Q: A tryptophan in one of the target's loops lies against several binder side chains. What are the two proteins?

The target, the putative oxidoreductase YcjS from Desulfovibrionaceae: MLKYAMIGGGPGAFVGQVHRRALALNGQAKIVAGCFSRDLVKTRLLGAELEIDEDRLYATPEELARLEAGDIDFAVVVTSNEAHYSNVKTCLENGINVMCDKPFTHTSTQAQELVELARRKGLALGVSYTYAGYPMVRQMREMIRRGDIGEVRFINCEYPQGWLAEMLETTGHIQASWRADPKRSGGVLSLGDVGSHIEYLVPHVTGLRRTKLAARLDTLVEGRLLDDNGTILTEYEGGAKGMYWYSQAATGMVNGLRLRIFGSEGGLEWFQEDPDHLRHMPLNQAARTLVRGTTDLTPEAAAYSHTPPGHPEGWLLAFANIYSDFCATIIQGKEPNYPTGEDGLRGVRFIEACLESSHNNTSWIDLGDSES

The starting design, a 68-residue minibinder: MSDFSEIFNEIMKEAGIEDALVIYLGAYEFLKELIMYQGKSKAELKNLDEDEKEELRELAKDWVDDNF

Backbone model:
Amino acid sequence: MLKYAMIGGGPGAFVGQVHRRALALNGQAKIVAGCFSRDLVKTRLLGAELEIDEDRLYATPEELARLEAGDIDFAVVVTSNEAHYSNVKTCLENGINVMCDKPFTHTSTQAQELVELARRKGLALGVSYTYAGYPMVRQMREMIRRGDIGEVRFINCEYPQGWLAEMLETTGHIQASWRADPKRSGGVLSLGDVGSHIEYLVPHVTGLRRTKLAARLDTLVEGRLLDDNGTILTEYEGGAKGMYWYSQAATGMVNGLRLRIFGSEGGLEWFQEDPDHLRHMPLNQAARTLVRGTTDLTPEAAAYSHTPPGHPEGWLLAFANIYSDFCATIIQGKEPNYPTGEDGLRGVRFIEACLESSHNNTSWIDLGDSES
Amino acid sequence: MSDFSEIFNEIMKEAGIEDALVIYLGAYEFLKELIMYQGKSKAELKNLDEDEKEELRELAKDWVDDNF
């Protein structure tokens, strides 16, 4: 039974509960320490509810990392995005493996520093890109690897949400001073939150390396300061092409992540809101729907499937599958089969390239070898 | 019209956080928590009376404490 600590994820934070529930479903890890809130009273209240010893509840992440070094197997960082870098860093410096909530860091310099630190200390560093934990996403990857659609030619991935179609966030004088500061003009909103999932999934499923991109980041809702929509054209080593669309201003959409991959011998389509099904469209043959939990799944996909066909699985079990692979690296020394800090670094570099492209009239940006 | 934003900005400043980008991204994260994760409607965050403003202020303070 692995032992873990959590930084962030206090009573007012839904995502902290999600991570704890996923680790409970995994059955391989127990929470033993925490720094859930700046308010130590709240940390102690949640700690008591979770049955954590009072002397393993801390006022600061730095104190937790220092005092729990050698007494836990990993830490989960589920703070605001601003606090990811410092909290991950303090855990790694104290020899603690880390799973960090997405998105990873604010800058690629920060991400690279953390990746290098984890490597030097021989530590596991993961980023919670949960959609990789769906069995049918794994199935899609394995079918592409074995050649079921031939050579990949075109990739279309979209992720629309509509909840941000109305402006409720801040406006005013502070934003005006922020816009005048060139060091601050590089922020993203929807690209970081939902576009980052597209970025991770495509190379994860296809095995393809992006070589260049052209991006148009949009602010569709009047008065909003950062992006709420965007379109990215991509090119890959070997000649494949791609098109991504992300949005949080797609009125009426809920969580519409959809991945379509077309090759010389067929196509594959997966939709997150119907996650137990995978559409396979072989060239010159009838299209078919593969169903999670059937004998048609590869061993790799079947390992992520836990209930019979027709008994839905979902987002929590996908999360638990990511944690199972993370724990397997810690327990058994297996090669990482979860989204890593290196994947997070690639994601931050992608965001930076999209910003550069969009700020330069949607120009093509050469990604070079940094994508590997 | 921006009661949500005014309340959140005040709470972030009270916590010693004055960087405008950090405040803006934090307001987005708090809004996401309320709407997407806790199921509040956008109508529940508009046209707040004084009691509702104080409730939102308490939620924002708790959220900032739990995330920063």

A: That tryptophan is the target's W163, which meets the second of the binder's four helices. All structures and binding effects here are computed, not measured. Each candidate is compared with the reference, the best design so far.

Q: The binder's D62, in helix 4, forms a salt bridge with the target's K42. Does D to P at position 62 raise, lower or preserve binding?

A: It is predicted to lower it. Proline only grazes that lysine, and both the missing charge and strain on the helix probably contribute.

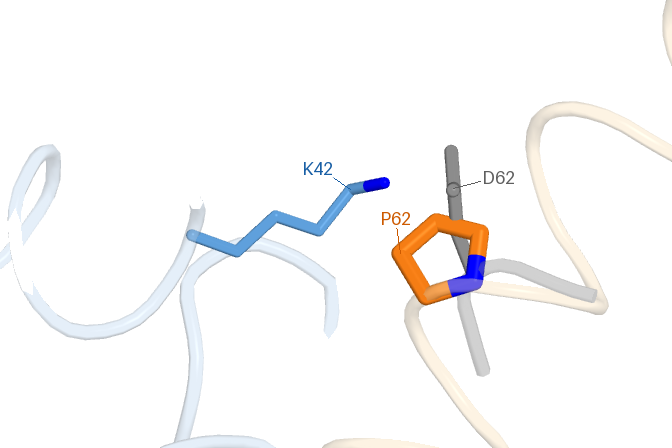
D to P at position 62 beside the target's K42, with the old side chain gray, the new one orange and target residues blue. The close-ups each come from a single predicted structure, whose polar contacts are dashed; the text goes by what most predictions agree on, which may be fewer bonds.

Q: In helix 2, A20 rests against the target's I174 and W178. What happens with A to P at position 20?

A: Predicted binding stays put. Proline merely brushes the target's I174, S177 and R184. A helix's first turn often accommodates proline, which may explain the tolerance.

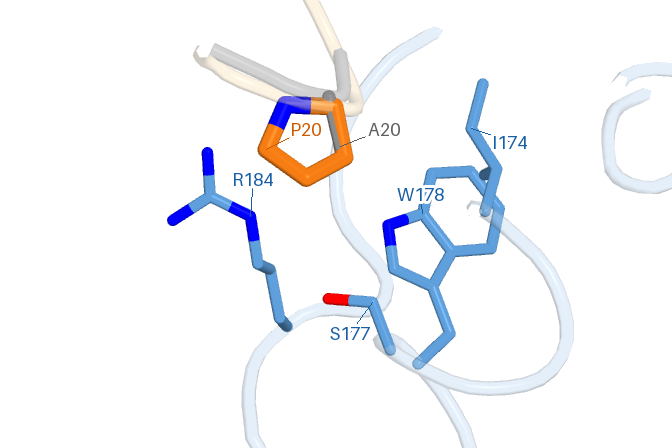
A to P at position 20, with the target's I174, S177, W178 and R184.

Q: N67, in helix 4, hydrogen-bonds through its backbone to the target's S80. How would N to M at position 67 fare?

A: Likely better than the reference, which it replaces. Methionine keeps those bonds and adds contact with the target's A13, V15 and T79. Its flexible, nonpolar chain seems to suit this largely hydrophobic patch.

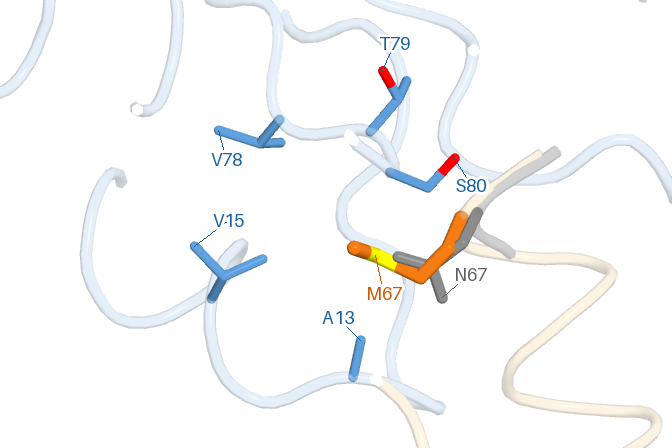
N to M at position 67, with the target's A13, V15, T79 and S80.

Q: E29, in helix 2, touches the target's S80. Does E to Y at position 29 reduce affinity?

A: Yes, in the prediction. Tyrosine leaves S80 for the target's D193. The ring may be too bulky for this polar spot.

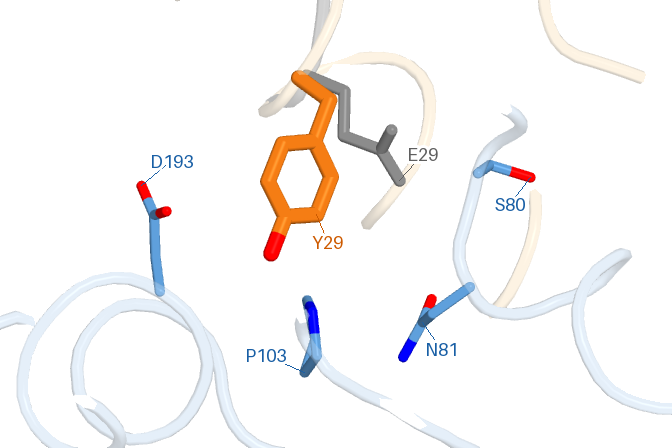
E to Y at position 29, with the target's S80 and D193.

Q: D66, in helix 4, touches the target's G10 and hydrogen-bonds to its G9, G12 and S37. Which way does D to S at position 66 move binding?

A: It raises predicted binding and becomes the reference. Serine keeps the G9 and G10 contacts and trades the G12 and S37 bonds for one to the target's P11 backbone. A small, neutral group is probably easier to bury against this glycine-rich loop.

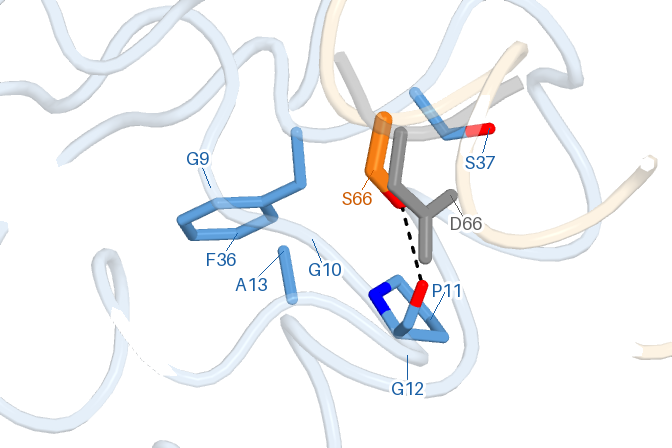
D to S at position 66, with the target's G9 to A13 and S37.

Q: S5, in helix 1, touches the target's T170 and hydrogen-bonds to its backbone. What follows from S to A at position 5?

A: Computed binding holds steady, so serine stays. Alanine lies against the target's E169 and T170 without that bond, suggesting it is dispensable.

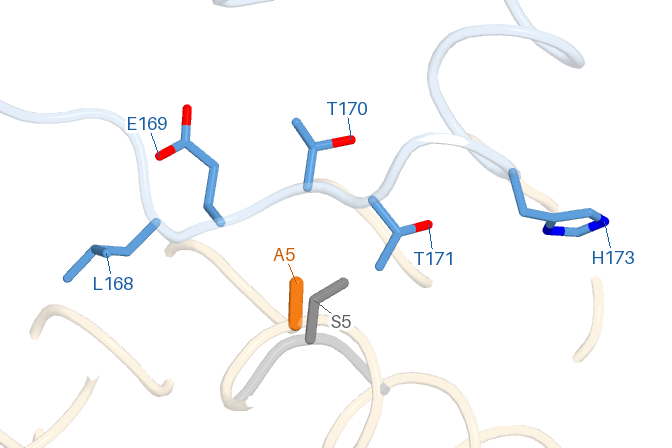
S to A at position 5, with the target's E169 and T170.

Q: The binder's K40, in a loop, has no lasting target contact. How would K to M at position 40 compare?

A: Likely on par with the reference. Methionine finds no steady partner either, so the position appears to lie outside the interface.

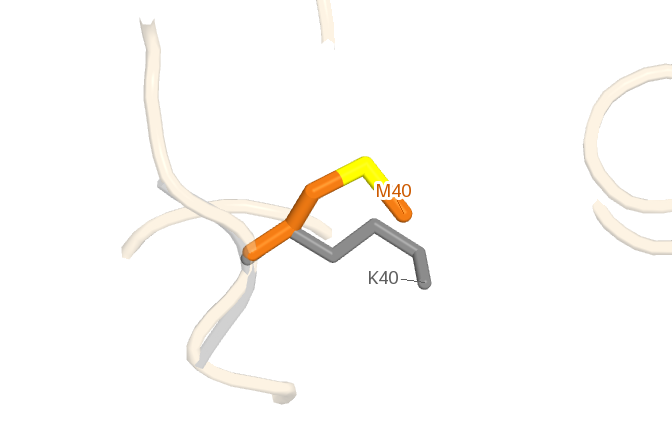
K to M at position 40, with no target residue near enough to draw.

Q: Y28, in helix 2, contacts the target's W163, L164 and L189 and hydrogen-bonds to its D193 and Q248. Does Y to F at position 28 weaken binding?

A: No, the modelled affinity is about the same. Phenylalanine loses both bonds and the W163 contact, but keeps L164 and L189 and meets the target's E169 and R224. The ring may matter more than the hydroxyl.

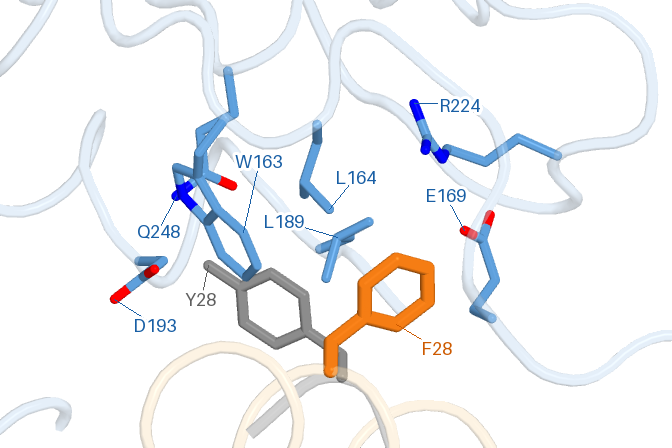
Y to F at position 28, with the target's W163, L164, E169, L189, D193, R224 and Q248.

Q: Back at S5, which bonds to the target's T170, does S to R at position 5 raise, lower or preserve binding?

A: It is expected to preserve it. Arginine touches T170 without the bond. Since alanine also passes, side-chain size seems unimportant here.

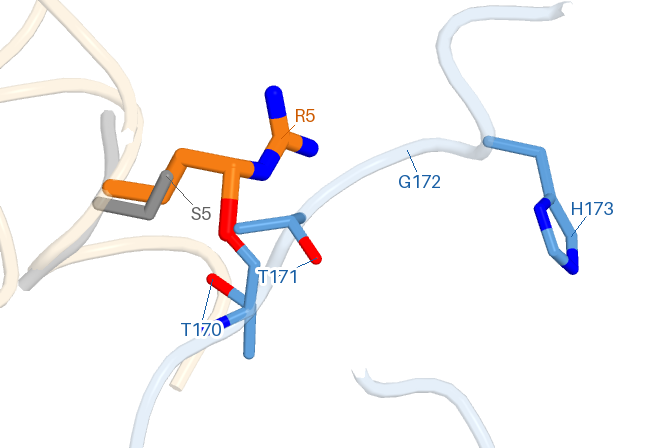
S to R at position 5, with the target's T170 to H173.

Q: E33, in helix 2, touches the target's A13 and F14 and hydrogen-bonds to the F14 backbone. What does E to F at position 33 do?

A: Predicted binding decreases. Phenylalanine meets the target's G12 and F14 but cannot make that bond. The exposed backbone probably needs a polar partner.

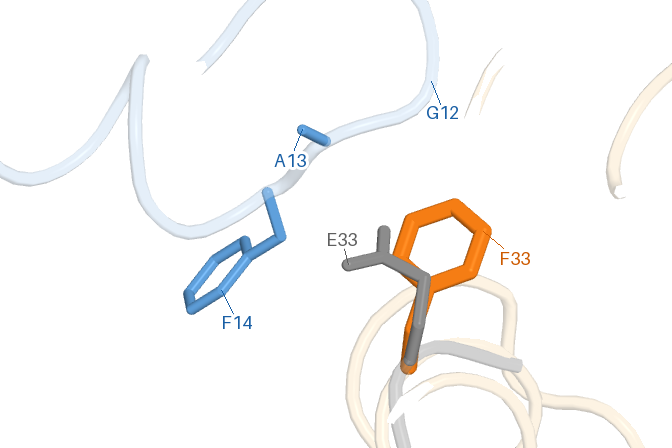
E to F at position 33, with the target's G12, A13 and F14.

Q: I35, in helix 2, leans on the target's W163. How would the binder fare with I to P at position 35?

A: Likely far worse than the reference. Proline makes no lasting contact, and the binder shifts on the target. It probably distorts the helix as well as giving up the tryptophan contact.

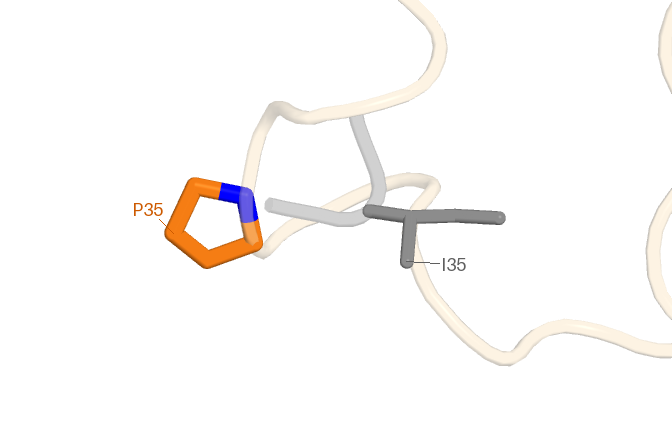
I to P at position 35, with the old binder laid onto the new pose and no target residue near enough to draw.

Q: A20 now touches the target's S177, W178 and D181, bonding to the last through its backbone. Does A to V at position 20 reduce affinity?

A: No, the prediction leaves it as is. Valine contacts the target's I174, S177 and W178, losing D181. As with proline, a compact nonpolar residue appears sufficient.

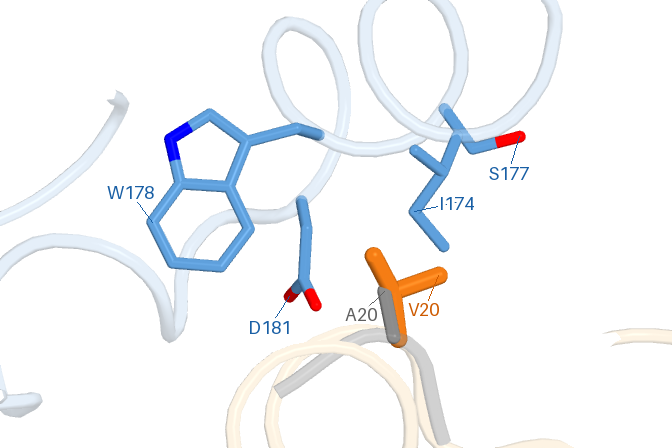
A to V at position 20, with the target's I174, S177, W178 and D181.

Q: Y37, in helix 2, sits against the target's F14. Is binding raised, lowered or preserved by Y to I at position 37?

A: Preserved, by the computation. Isoleucine also reaches F14, so nonpolar contact without a ring seems enough.

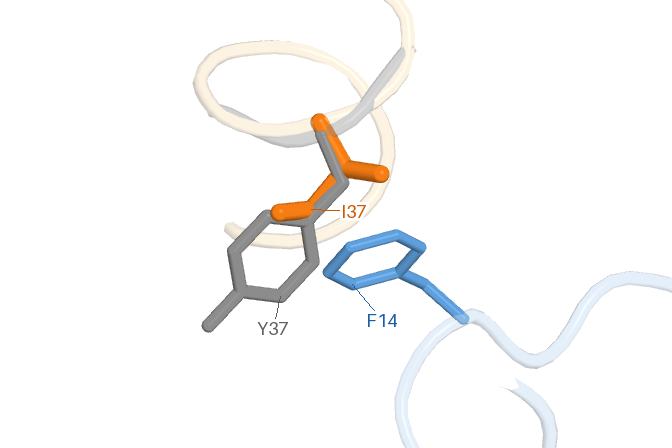
Y to I at position 37, with the target's F14.

Q: D65, in helix 4, forms a salt bridge with the target's K42, bonds backbone to backbone with its R38, and lies near its like-charged D39. What happens with D to S at position 65?

A: Modelled binding decreases. Serine keeps the R38 bond and adds bonds to the target's S37. Losing the salt bridge apparently outweighs those and any relief from repulsion.

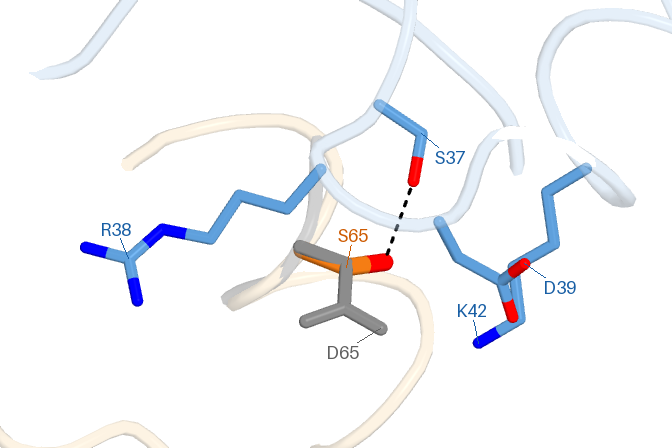
D to S at position 65, with the target's S37, R38, D39 and K42.

Q: L21, in helix 2, touches the target's W178, K183 and G187, and its backbone bonds to D181. How would L to Q at position 21 compare?

A: Likely level with the reference. Glutamine retains only W178, so the other contacts may add little.

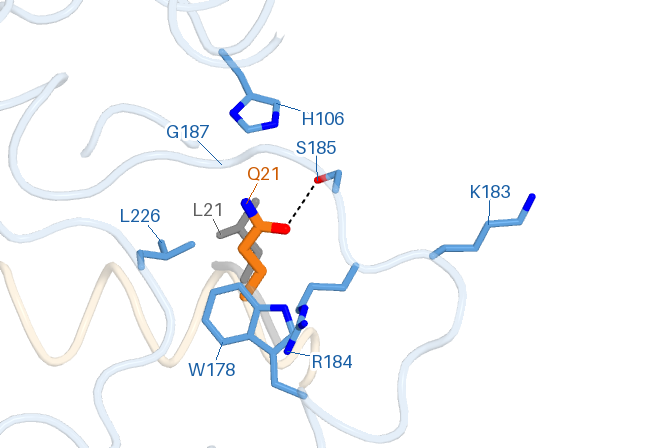
L to Q at position 21, with the target's W178, K183 and G187.

Q: The terminal F68 lies against the target's S80 and E82. Does F to M at position 68 cost affinity?

A: No, expected affinity is much the same. Methionine keeps E82, loses S80 and bonds through its backbone to the target's R38. The ring seems optional.

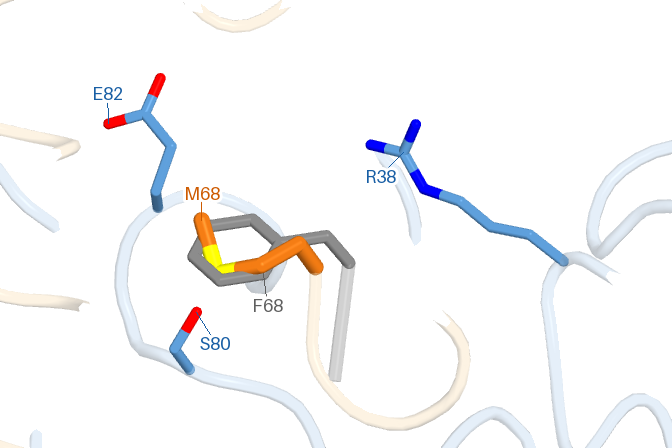
F to M at position 68, with the target's R38, S80 and E82.

Q: M67 contacts the target's A13, V15 and T79 and bonds to its S80. Does M to N at position 67 raise, lower or preserve binding?

A: It lowers predicted binding. Asparagine still bonds to S80 but loses the other three contacts. This reversal supports nonpolar packing as the source of methionine's advantage.

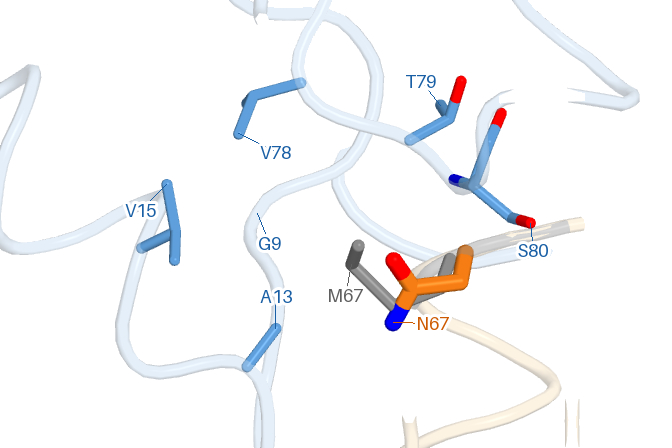
M to N at position 67, with the target's A13, V15, T79 and S80.

Q: Which design is best overall?

A: The one carrying N to M at position 67 and D to S at position 66. It is predicted to bind far better than the start, with a confidently modelled interface.

Its sequence: MSDFSEIFNEIMKEAGIEDALVIYLGAYEFLKELIMYQGKSKAELKNLDEDEKEELRELAKDWVDSMF

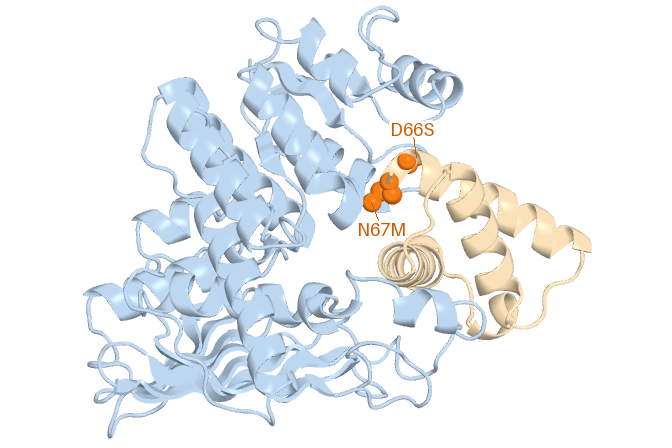
The final complex, with the target pale blue, the binder pale orange and the changed side chains as orange spheres.

Q: What does this target want from a binder?

A: In helix 4, the predictions favor a flexible nonpolar side chain at 67 for the target's A13, V15 and T79, and a small neutral one at 66 against its glycine-rich loop. They also favor aspartates at 62 and 65, facing the target's K42.

In helix 2, they favor isoleucine at 35 against the target's W163, and glutamates at 29 and 33 beside its S80 and F14 backbone. Either aromatic tried serves at 28, while binder positions 5, 20, 21, 37, 40 and 68 tolerate the mutations tried. The choices to avoid are aromatic rings at 29 and 33, loss of charge at 65, and proline at 62 or, above all, 35.